# Side-chain replacements in a minibinder against UPF0311 protein ASG30_05040

Target, from Pseudomonadota: MIQTRPLFEVRFSVPEIVDVGDTPAGRRRVATVAGGTFEGERLGGEVLGSAGGDWMLARPDGVLVLDVRLQLRTREGELIHMAYRGLRHGPADVMARLAAGEAVDPASYYFRIVPTFETGAPRLQWLHRIIAIGTGRREAGGPIYQIHEVL

Starting binder, 74 residues: MTEEEREVAEAKETARALLRRRDPLQAQLDFLEALGLAPFGSNPVVDALTKTLGEMEKVLKAIAEFVEAREGFN

Structure prediction before any mutation:
Amino acid sequence: MIQTRPLFEVRFSVPEIVDVGDTPAGRRRVATVAGGTFEGERLGGEVLGSAGGDWMLARPDGVLVLDVRLQLRTREGELIHMAYRGLRHGPADVMARLAAGEAVDPASYYFRIVPTFETGAPRLQWLHRIIAIGTGRREAGGPIYQIHEVL
Amino acid sequence: MTEEEREVAEAKETARALLRRRDPLQAQLDFLEALGLAPFGSNPVVDALTKTLGEMEKVLKAIAEFVEAREGFN
């Protein structure tokens, strides 16, 4: 049985989109990360408003493929590079409610990510020795991810 | 408000309006299925509801993709 424990919750905004358009692999969109926050028992702080982005691909089968880079800074001033890939999909009516800004039960759709971390901070070197997974949900203010460490 | 922001707002309202019409039809289909009117049978009302809901879902999917391409929420 796979066991997990919370690592942190992260929230960020992506106000600007470059819509590359349709490609043979799907619709490509590239978003700039404009900042946010993350908070957990062992670490917390801010998502930096620079050097972050989401290279999204909307596949023809209805799956949104996420490909994200975030720069995090802890309250202690430590820098972390967070990179993740993920999948989001769900029934057409559920996805339309989300797009229209309605509140939707997160259990009604699939939103999962696999993040990795890199840091030079001595206190946080253990991030290089874990596997992490996450769930996402979309709320009016933007996406929210719950990140768990696999034990 | 930019023209793109206006188009996105209109798309969202279109999706909400379509969902308001879709939900009663789905409830009607669910009711007929609960009465034992099989979706694989020759019942023309069940067949028509299924087809109509399918077309509405295609439109809802297209609207969601339009909005997401322009708002950047993942």

The site on ASG30_05040 includes a helical stretch where Ala92, Ala96, Ala99 and Ala100 lie among Asp93, Met95 and Arg97. Nearby target strands carry the positively charged Arg27, Arg29, Arg88 and Arg138. The binder meets this surface with two helices and its terminal loop.

All structures and binding effects here, however plausible, are computed rather than measured. Each round is compared with the baseline, the best design so far.

## Round 1: D23H+A64G

Problem: Binder Asp23, in helix 1, forms a salt bridge with target Arg97, while Ala64, in helix 2, grazes target Met95, Ala96 and Ala99. How does D23H+A64G affect binding strength?

Solution: Predicted strength falls sharply, and the baseline stays. No reliable bound structure emerges. Removing a negative charge and putting flexible glycine in a helix could both contribute.

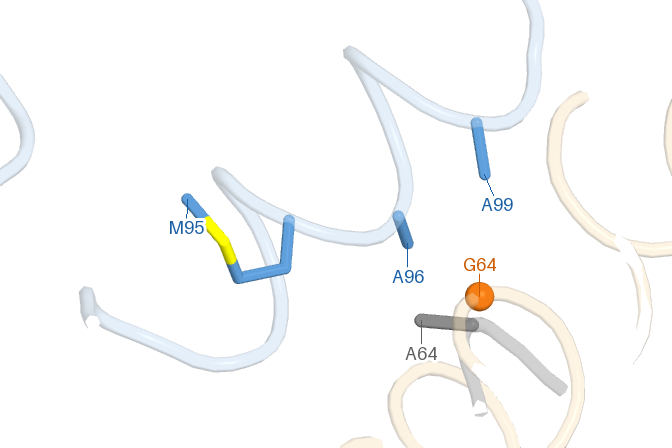
A64G, with the old side chain gray, the new orange, and target Met95, Ala96 and Ala99 blue. Each close-up shows one of several predicted models, with close polar atoms joined by dashes; the text counts only contacts that most of the models share.

## Round 2: A15I+V46A

Problem: Binder Ala15, in helix 1, just reaches target Ala100; Val46, in helix 2, has no lasting target contact. Is A15I+V46A better, worse or a tie?

Solution: Better, as computed, and both replacements enter the baseline. Ile15 rests against target Ala96 and Ala100, while Ala46 makes no steady contact. Isoleucine plausibly covers more nonpolar surface, though the two effects cannot be separated.

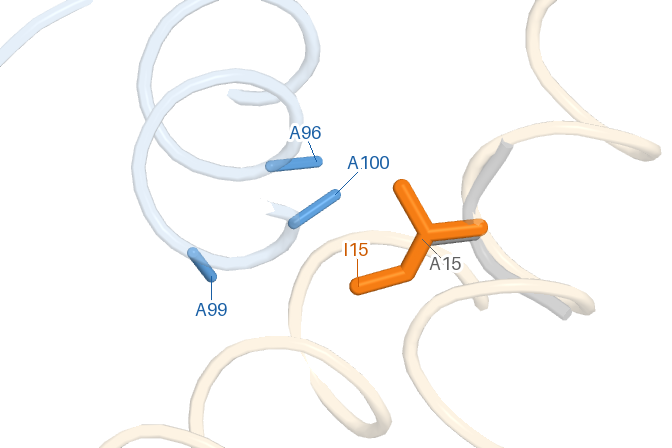
A15I beside target Ala96, Ala99 and Ala100.

## Round 3: E57D

Problem: Binder Glu57, in helix 2, lies against target Ala92, close to the like charge of target Asp93. What does E57D do to affinity?

Solution: It raises predicted affinity and joins the baseline. Asp57 keeps the Ala92 contact without the close approach to Asp93, so the shorter side chain probably eases repulsion. Binder Arg22 also stops crowding target Arg97.

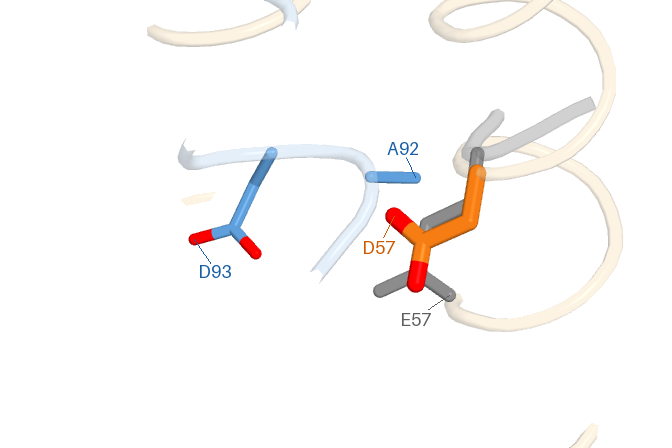
E57D beside target Ala92 and Asp93.

## Round 4: R16Y+N74E

Problem: Binder Arg16, in helix 1, hydrogen-bonds to target Ala100's backbone. The binder's terminal Asn74 hydrogen-bonds to target Asp54 and Arg88 and touches Met56 and Leu66. Will R16Y+N74E engage the target more strongly?

Solution: No, less strongly in the prediction, so neither is kept. Tyr16 touches Ala100 without the hydrogen bond, and Glu74 puts negative charge beside Asp54. Either could explain the decline.

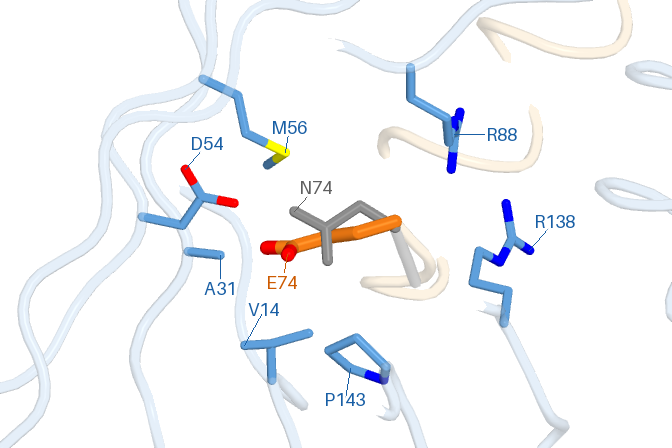
N74E with target residues including Asp54, Met56 and Arg88.

## Round 5: L53I+K61S

Problem: In binder helix 2, Leu53 has no stable target contact, and Lys61 hydrogen-bonds to target Pro60's backbone. Is L53I+K61S likely to make the binder stickier?

Solution: Yes, it is predicted to be stickier and becomes the baseline. Ile53 finds no steady partner, Ser61 brushes target Ala92, and binder Phe73 gains contact with target Val14. That distant gain may help; the local contacts offer little explanation.

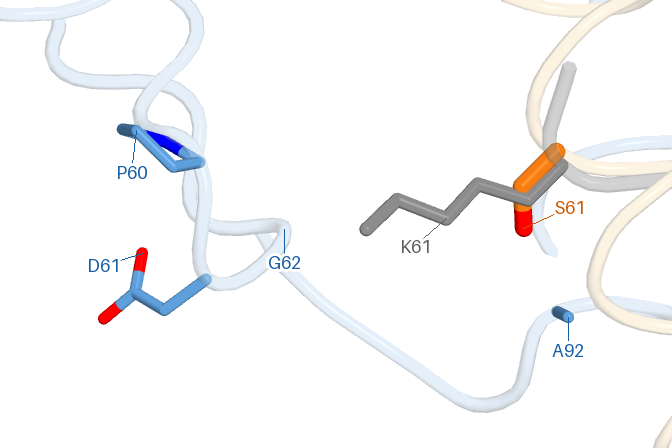
K61S near target Pro60, Asp61, Gly62 and Ala92.

## Round 6: A64L

Problem: Binder Ala64, in helix 2, now sits against target Ala96. What is the impact of A64L on binding strength?

Solution: Computed strength drops steeply, so alanine stays. Leu64 meets target Met95 instead, while binder Val67 and Phe73 lose their packing against target Ala99 and Val14, respectively. Leucine seems too bulky for this close approach between helices.

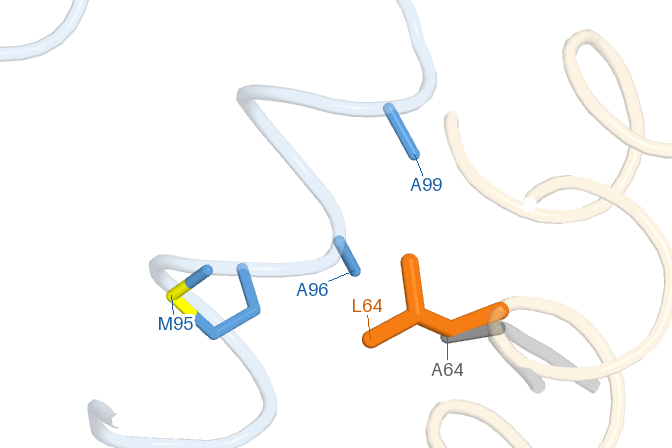
A64L facing target Met95, Ala96 and Ala99.

## Round 7: R16I+A69T

Problem: Binder Arg16 hydrogen-bonds to target Ala100's backbone, and Ala69, in helix 2, contacts target Asp19. Would you tag R16I+A69T better, worse or a tie?

Solution: Worse by prediction; the baseline holds. Ile16 only skims target Ala100 and Glu102. Thr69 adds contact with target Arg29, which loses its salt bridge to binder Glu68. That loss or the missing hydrogen bond may be responsible.

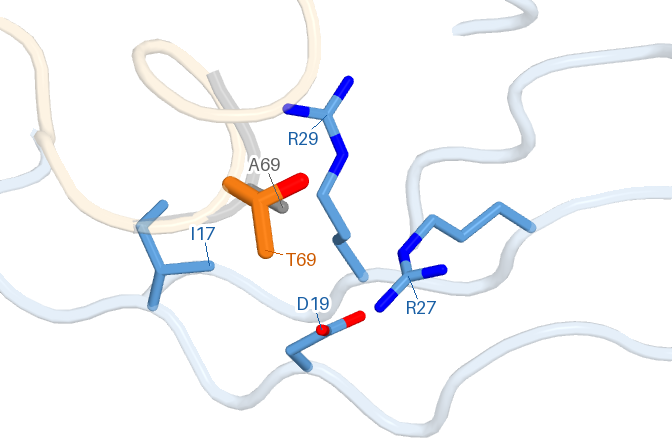
A69T among target Ile17, Asp19, Arg27 and Arg29.

## Round 8: V67W

Problem: Binder Val67, in helix 2, leans on target Ala99. What happens to affinity with V67W?

Solution: Modelled affinity is much lower, and valine remains. Trp67 has no consistent target contact, and binder Ala64 loses its packing against target Ala96. The large ring probably cannot fit where valine does.

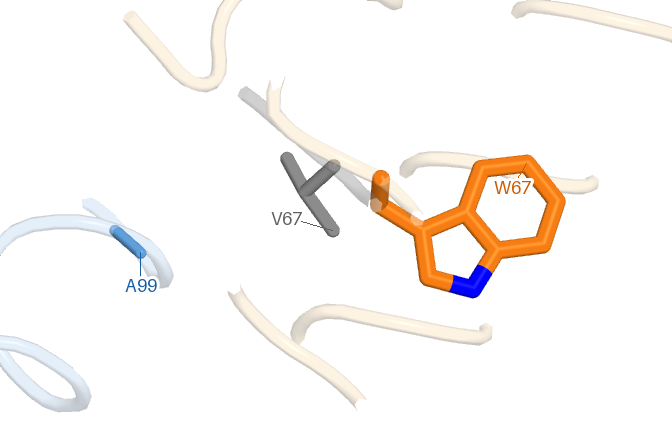
V67W near target Ala99.

## Round 9: E68K

Problem: Binder Glu68, in helix 2, forms salt bridges with target Arg29, Arg88 and Arg138. Will E68K let the binder engage more strongly?

Solution: No, predicted binding is far weaker, so glutamate stays. The bridges vanish, and Lys68 lies near Arg88. Reversing the charge likely turns attraction to this arginine cluster into repulsion.

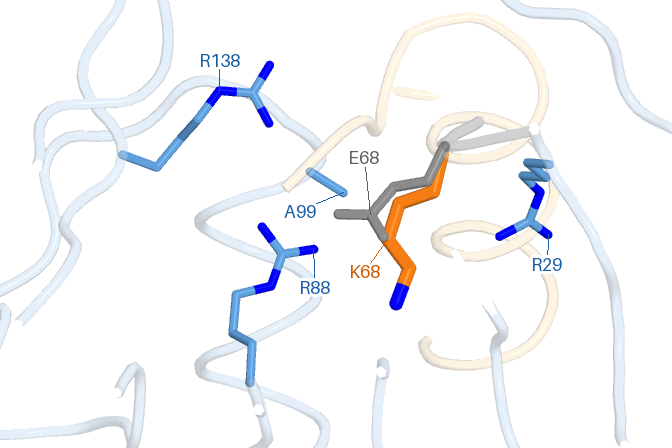
E68K with target Arg29, Arg88, Ala99 and Arg138.

## Round 10: L19R

Problem: Binder Leu19, in helix 1, lies against target Asp93 and Arg97. Should L19R make the binder stickier?

Solution: No, it is expected to be much less sticky and is set aside. Arg19 gains a salt bridge to target Glu102 but brings positive charge against Arg97, which loses its bridge to binder Asp23. These costs apparently outweigh the new pairing.

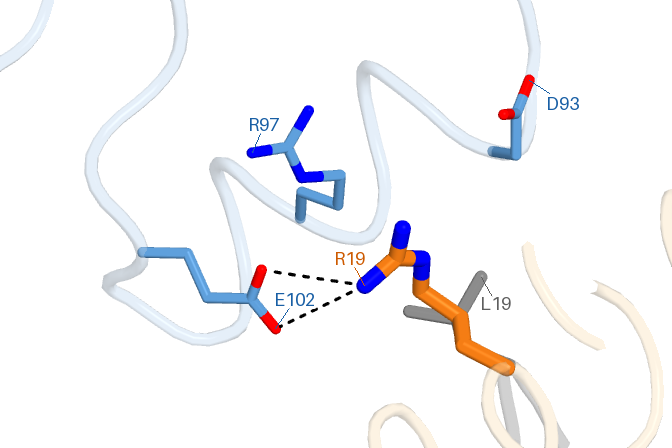
L19R beside target Asp93, Arg97 and Glu102.

## Round 11: I15T+E71R

Problem: Binder Ile15 covers target Ala96 and Ala100, while Glu71, in the terminal loop, grazes target Ile17 and Ala99. How does I15T+E71R change binding strength?

Solution: Predicted strength decreases greatly; neither is kept. Thr15 still meets both alanines, and Arg71 brushes target Val14, Pro15 and Ile17. Binder Ala64 and Glu68 lose their links to target Ala96 and Arg29, respectively. Polar threonine may suit the alanines poorly, but the charge reversal could also matter.

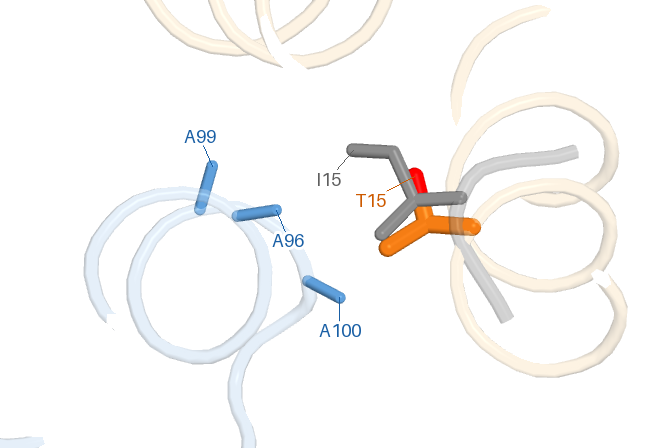
I15T facing target Ala96, Ala99 and Ala100.

## Round 12: K12M+E65F

Problem: Binder Lys12, in helix 1, touches target Ala100; Glu65, in helix 2, forms salt bridges with target Arg27 and Arg29. Does K12M+E65F rank better, worse or level?

Solution: Worse, as modelled, leaving the baseline unchanged. Met12 keeps the Ala100 contact, and Phe65 lies against target Arg27 and Ala58. Lost salt bridges are the likely cost, including that between binder Glu68 and target Arg29.

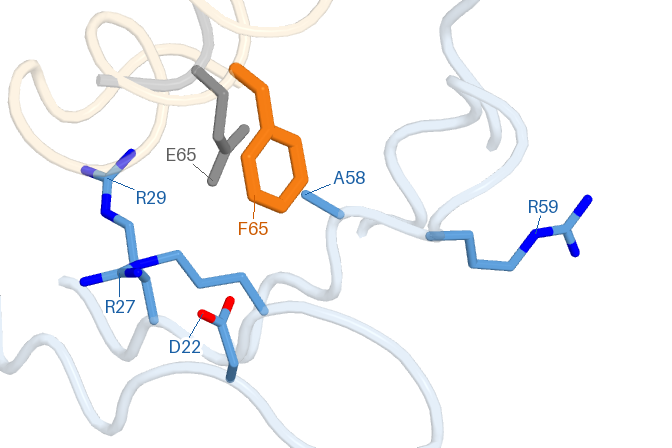
E65F with target residues including Arg27, Arg29 and Ala58.

## Round 13: S61Y+F73I

Problem: Binder Ser61 lightly contacts target Ala92. Phe73, in the terminal loop, nestles against target Val14, Arg138 and Gly142, with a backbone hydrogen bond to Val14. What does S61Y+F73I do to affinity?

Solution: It lowers computed affinity and is dropped. Tyr61 hydrogen-bonds to the target backbone at Gly90 and Ala92 and touches Met95, but Ile73 retains only Arg138. The loop's losses may outweigh tyrosine's gains, or tyrosine's bulk may itself interfere.

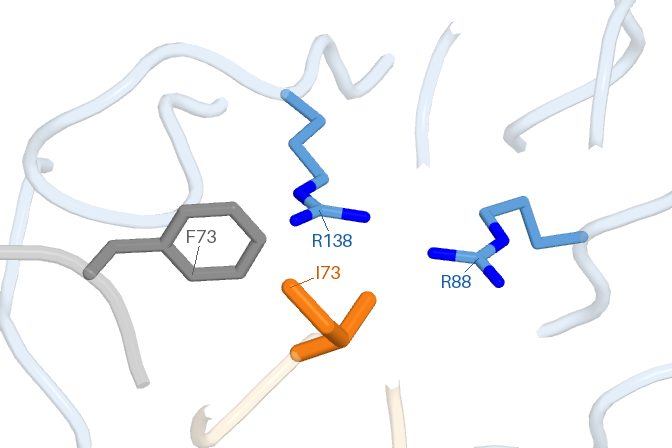
F73I near target Arg88 and Arg138, with the old binder overlaid on the new pose.

## Round 14: R22Y

Problem: Binder Arg22, in helix 1, rests against target Asp93 and forms a salt bridge with it. Will R22Y strengthen engagement?

Solution: No, predicted engagement is far weaker, so arginine stays. The variant cannot be placed reliably, leaving its contacts unknown. Neutral tyrosine cannot supply the salt bridge, which is a plausible cause.

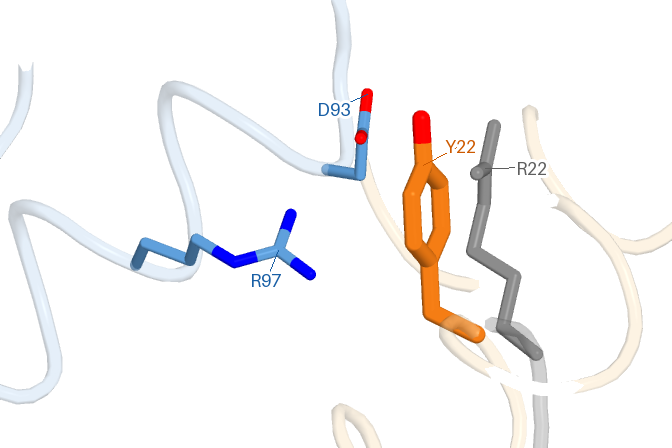
R22Y near target Asp93 and Arg97, with the variant overlaid on the earlier design's pose.

## Round 15: E65N

Problem: Binder Glu65, in helix 2, pairs with target Arg27 and Arg29. Is E65N likely to make the binder stickier?

Solution: No, it is computed to be less sticky, and glutamate remains. Asn65 merely grazes Arg29. With no second replacement involved, this suggests that the position needs glutamate's charge, its reach, or both.

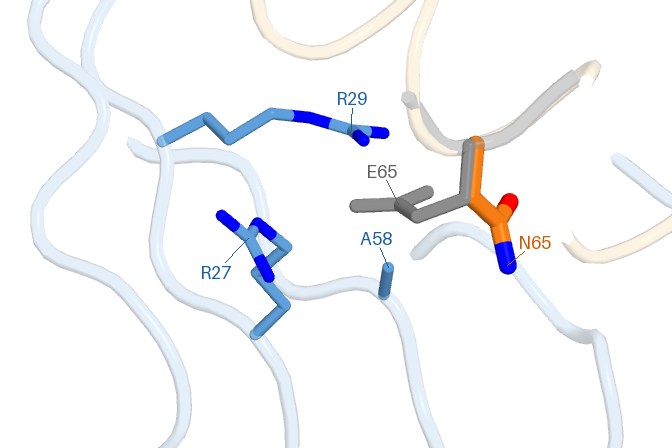
E65N beside target Arg27, Arg29 and Ala58.

## Round 16: R6K+P39E

Problem: Binder Arg6, in helix 1, and Pro39, in a loop, make no sustained target contact. What impact does R6K+P39E have on binding strength?

Solution: Predicted strength is about the same, and the baseline stands. Neither Lys6 nor Glu39 engages the target steadily, which probably explains the tie.

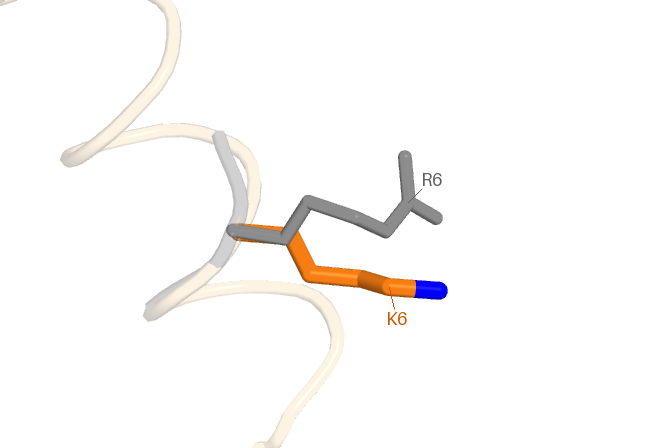
R6K, with no target residue near enough to draw.

## Round 17: L19F+A69I

Problem: Binder Leu19 contacts target Asp93 and Arg97, and binder Ala69 contacts target Asp19. Is L19F+A69I better, worse or a tie?

Solution: Far worse in the prediction; neither is kept. Phe19 additionally reaches target Ala96, and Ile69 reaches target Arg27. However, binder Asp57 leaves target Ala92 and nears the like-charged Asp93, while binder Glu68 loses its bridge to target Arg29. The added bulk may shift the whole interface.

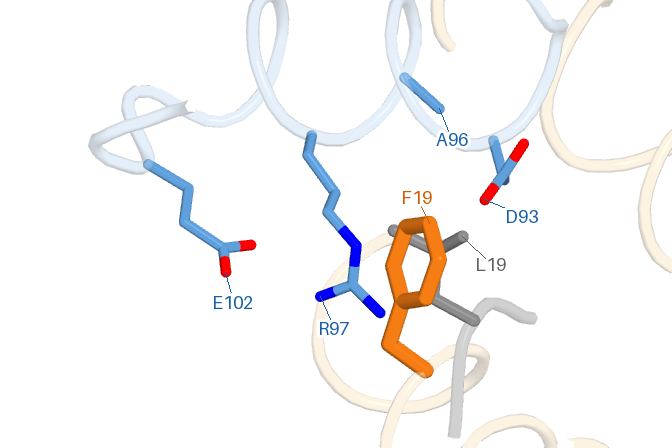
L19F among target Asp93, Ala96, Arg97 and Glu102.

## Round 18: E68M+F73H

Problem: Binder Glu68 pairs with target Arg29, Arg88 and Arg138, while binder Phe73 meets target Val14, Arg138 and Gly142. How does affinity respond to E68M+F73H?

Solution: Modelled affinity falls, and the baseline holds. Met68 touches target Met95, Leu98, Ala99 and Arg138, while His73 keeps only Arg138. The new nonpolar contacts seemingly cannot repay the lost salt bridges and loop contacts.

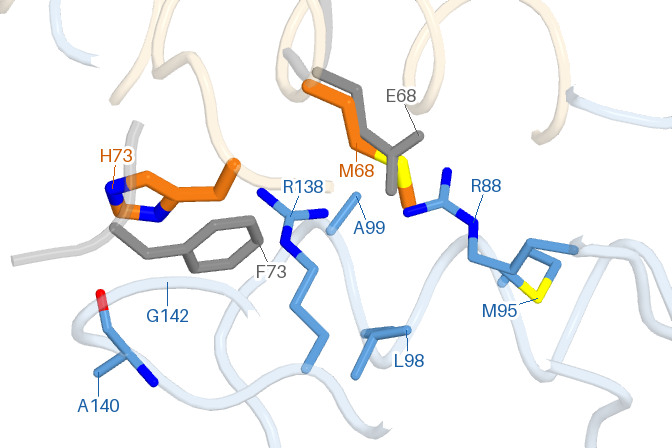
E68M+F73H near target Met95, Leu98, Ala99 and Arg138, with the old binder overlaid on the new pose.

## Round 19: R22H+F73E

Problem: Binder Arg22 pairs with target Asp93, and binder Phe73 lies against target Val14, Arg138 and Gly142. Will R22H+F73E engage the target more strongly?

Solution: No, less strongly by prediction, so both are dropped. His22 touches Asp93 without a salt bridge. Glu73 gains one with Arg138 but gives up Val14 and Gly142. Losses at either position could be responsible.

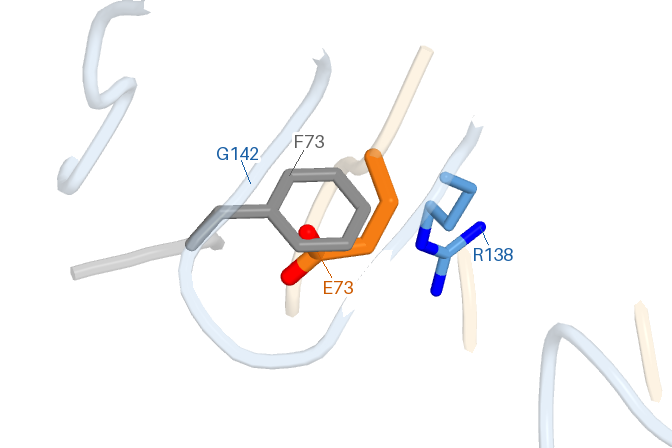
F73E near target Arg138 and Gly142, with the old binder overlaid on the new pose.

## The resulting design: A15I+V46A+L53I+E57D+K61S

The best design overall is the baseline from round 5. It has a confidently modelled interface and is predicted to bind far better than the start.

Final sequence: MTEEEREVAEAKETIRALLRRRDPLQAQLDFLEALGLAPFGSNPVADALTKTIGEMDKVLSAIAEFVEAREGFN

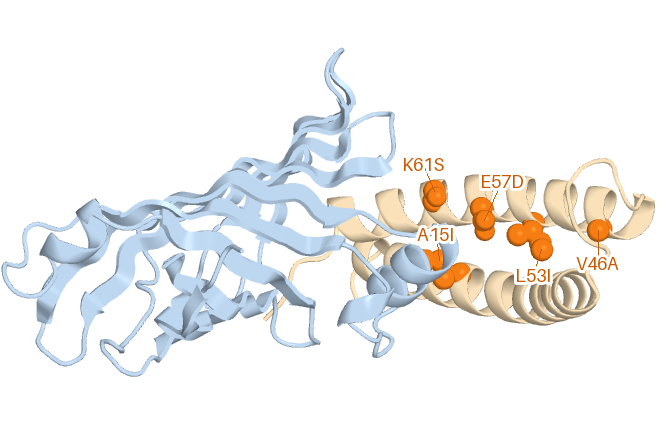
The whole final complex, with the target pale blue, the binder pale orange and side chains that differ from the start as orange spheres.

## What does this target want from a binder?

Along the target's alanine-rich helix, the predictions favor nonpolar side chains of closely matched size. Binder Ile15 covers target Ala96 and Ala100, and binder Leu19 lies against target Asp93 and Arg97. The binder's small Ala64 and compact Val67 fit against target Ala96 and Ala99, respectively.

They also favor complementary charges: binder Arg22 opposite target Asp93, and binder Glu65 and Glu68 facing the target's strand arginines. At binder position 57, aspartate does better than glutamate. The binder's hydrogen-bonding Arg16, acidic Asp23, small Ala69 and aromatic Phe73 look worth keeping too, although each is changed only alongside another replacement.

The predictions disfavor extra bulk at binder positions 64 and 67, positive charge at 19 and 68, and giving up the salt bridges at 22 and 65. An added contact is no assurance of stronger predicted binding, particularly when it displaces others.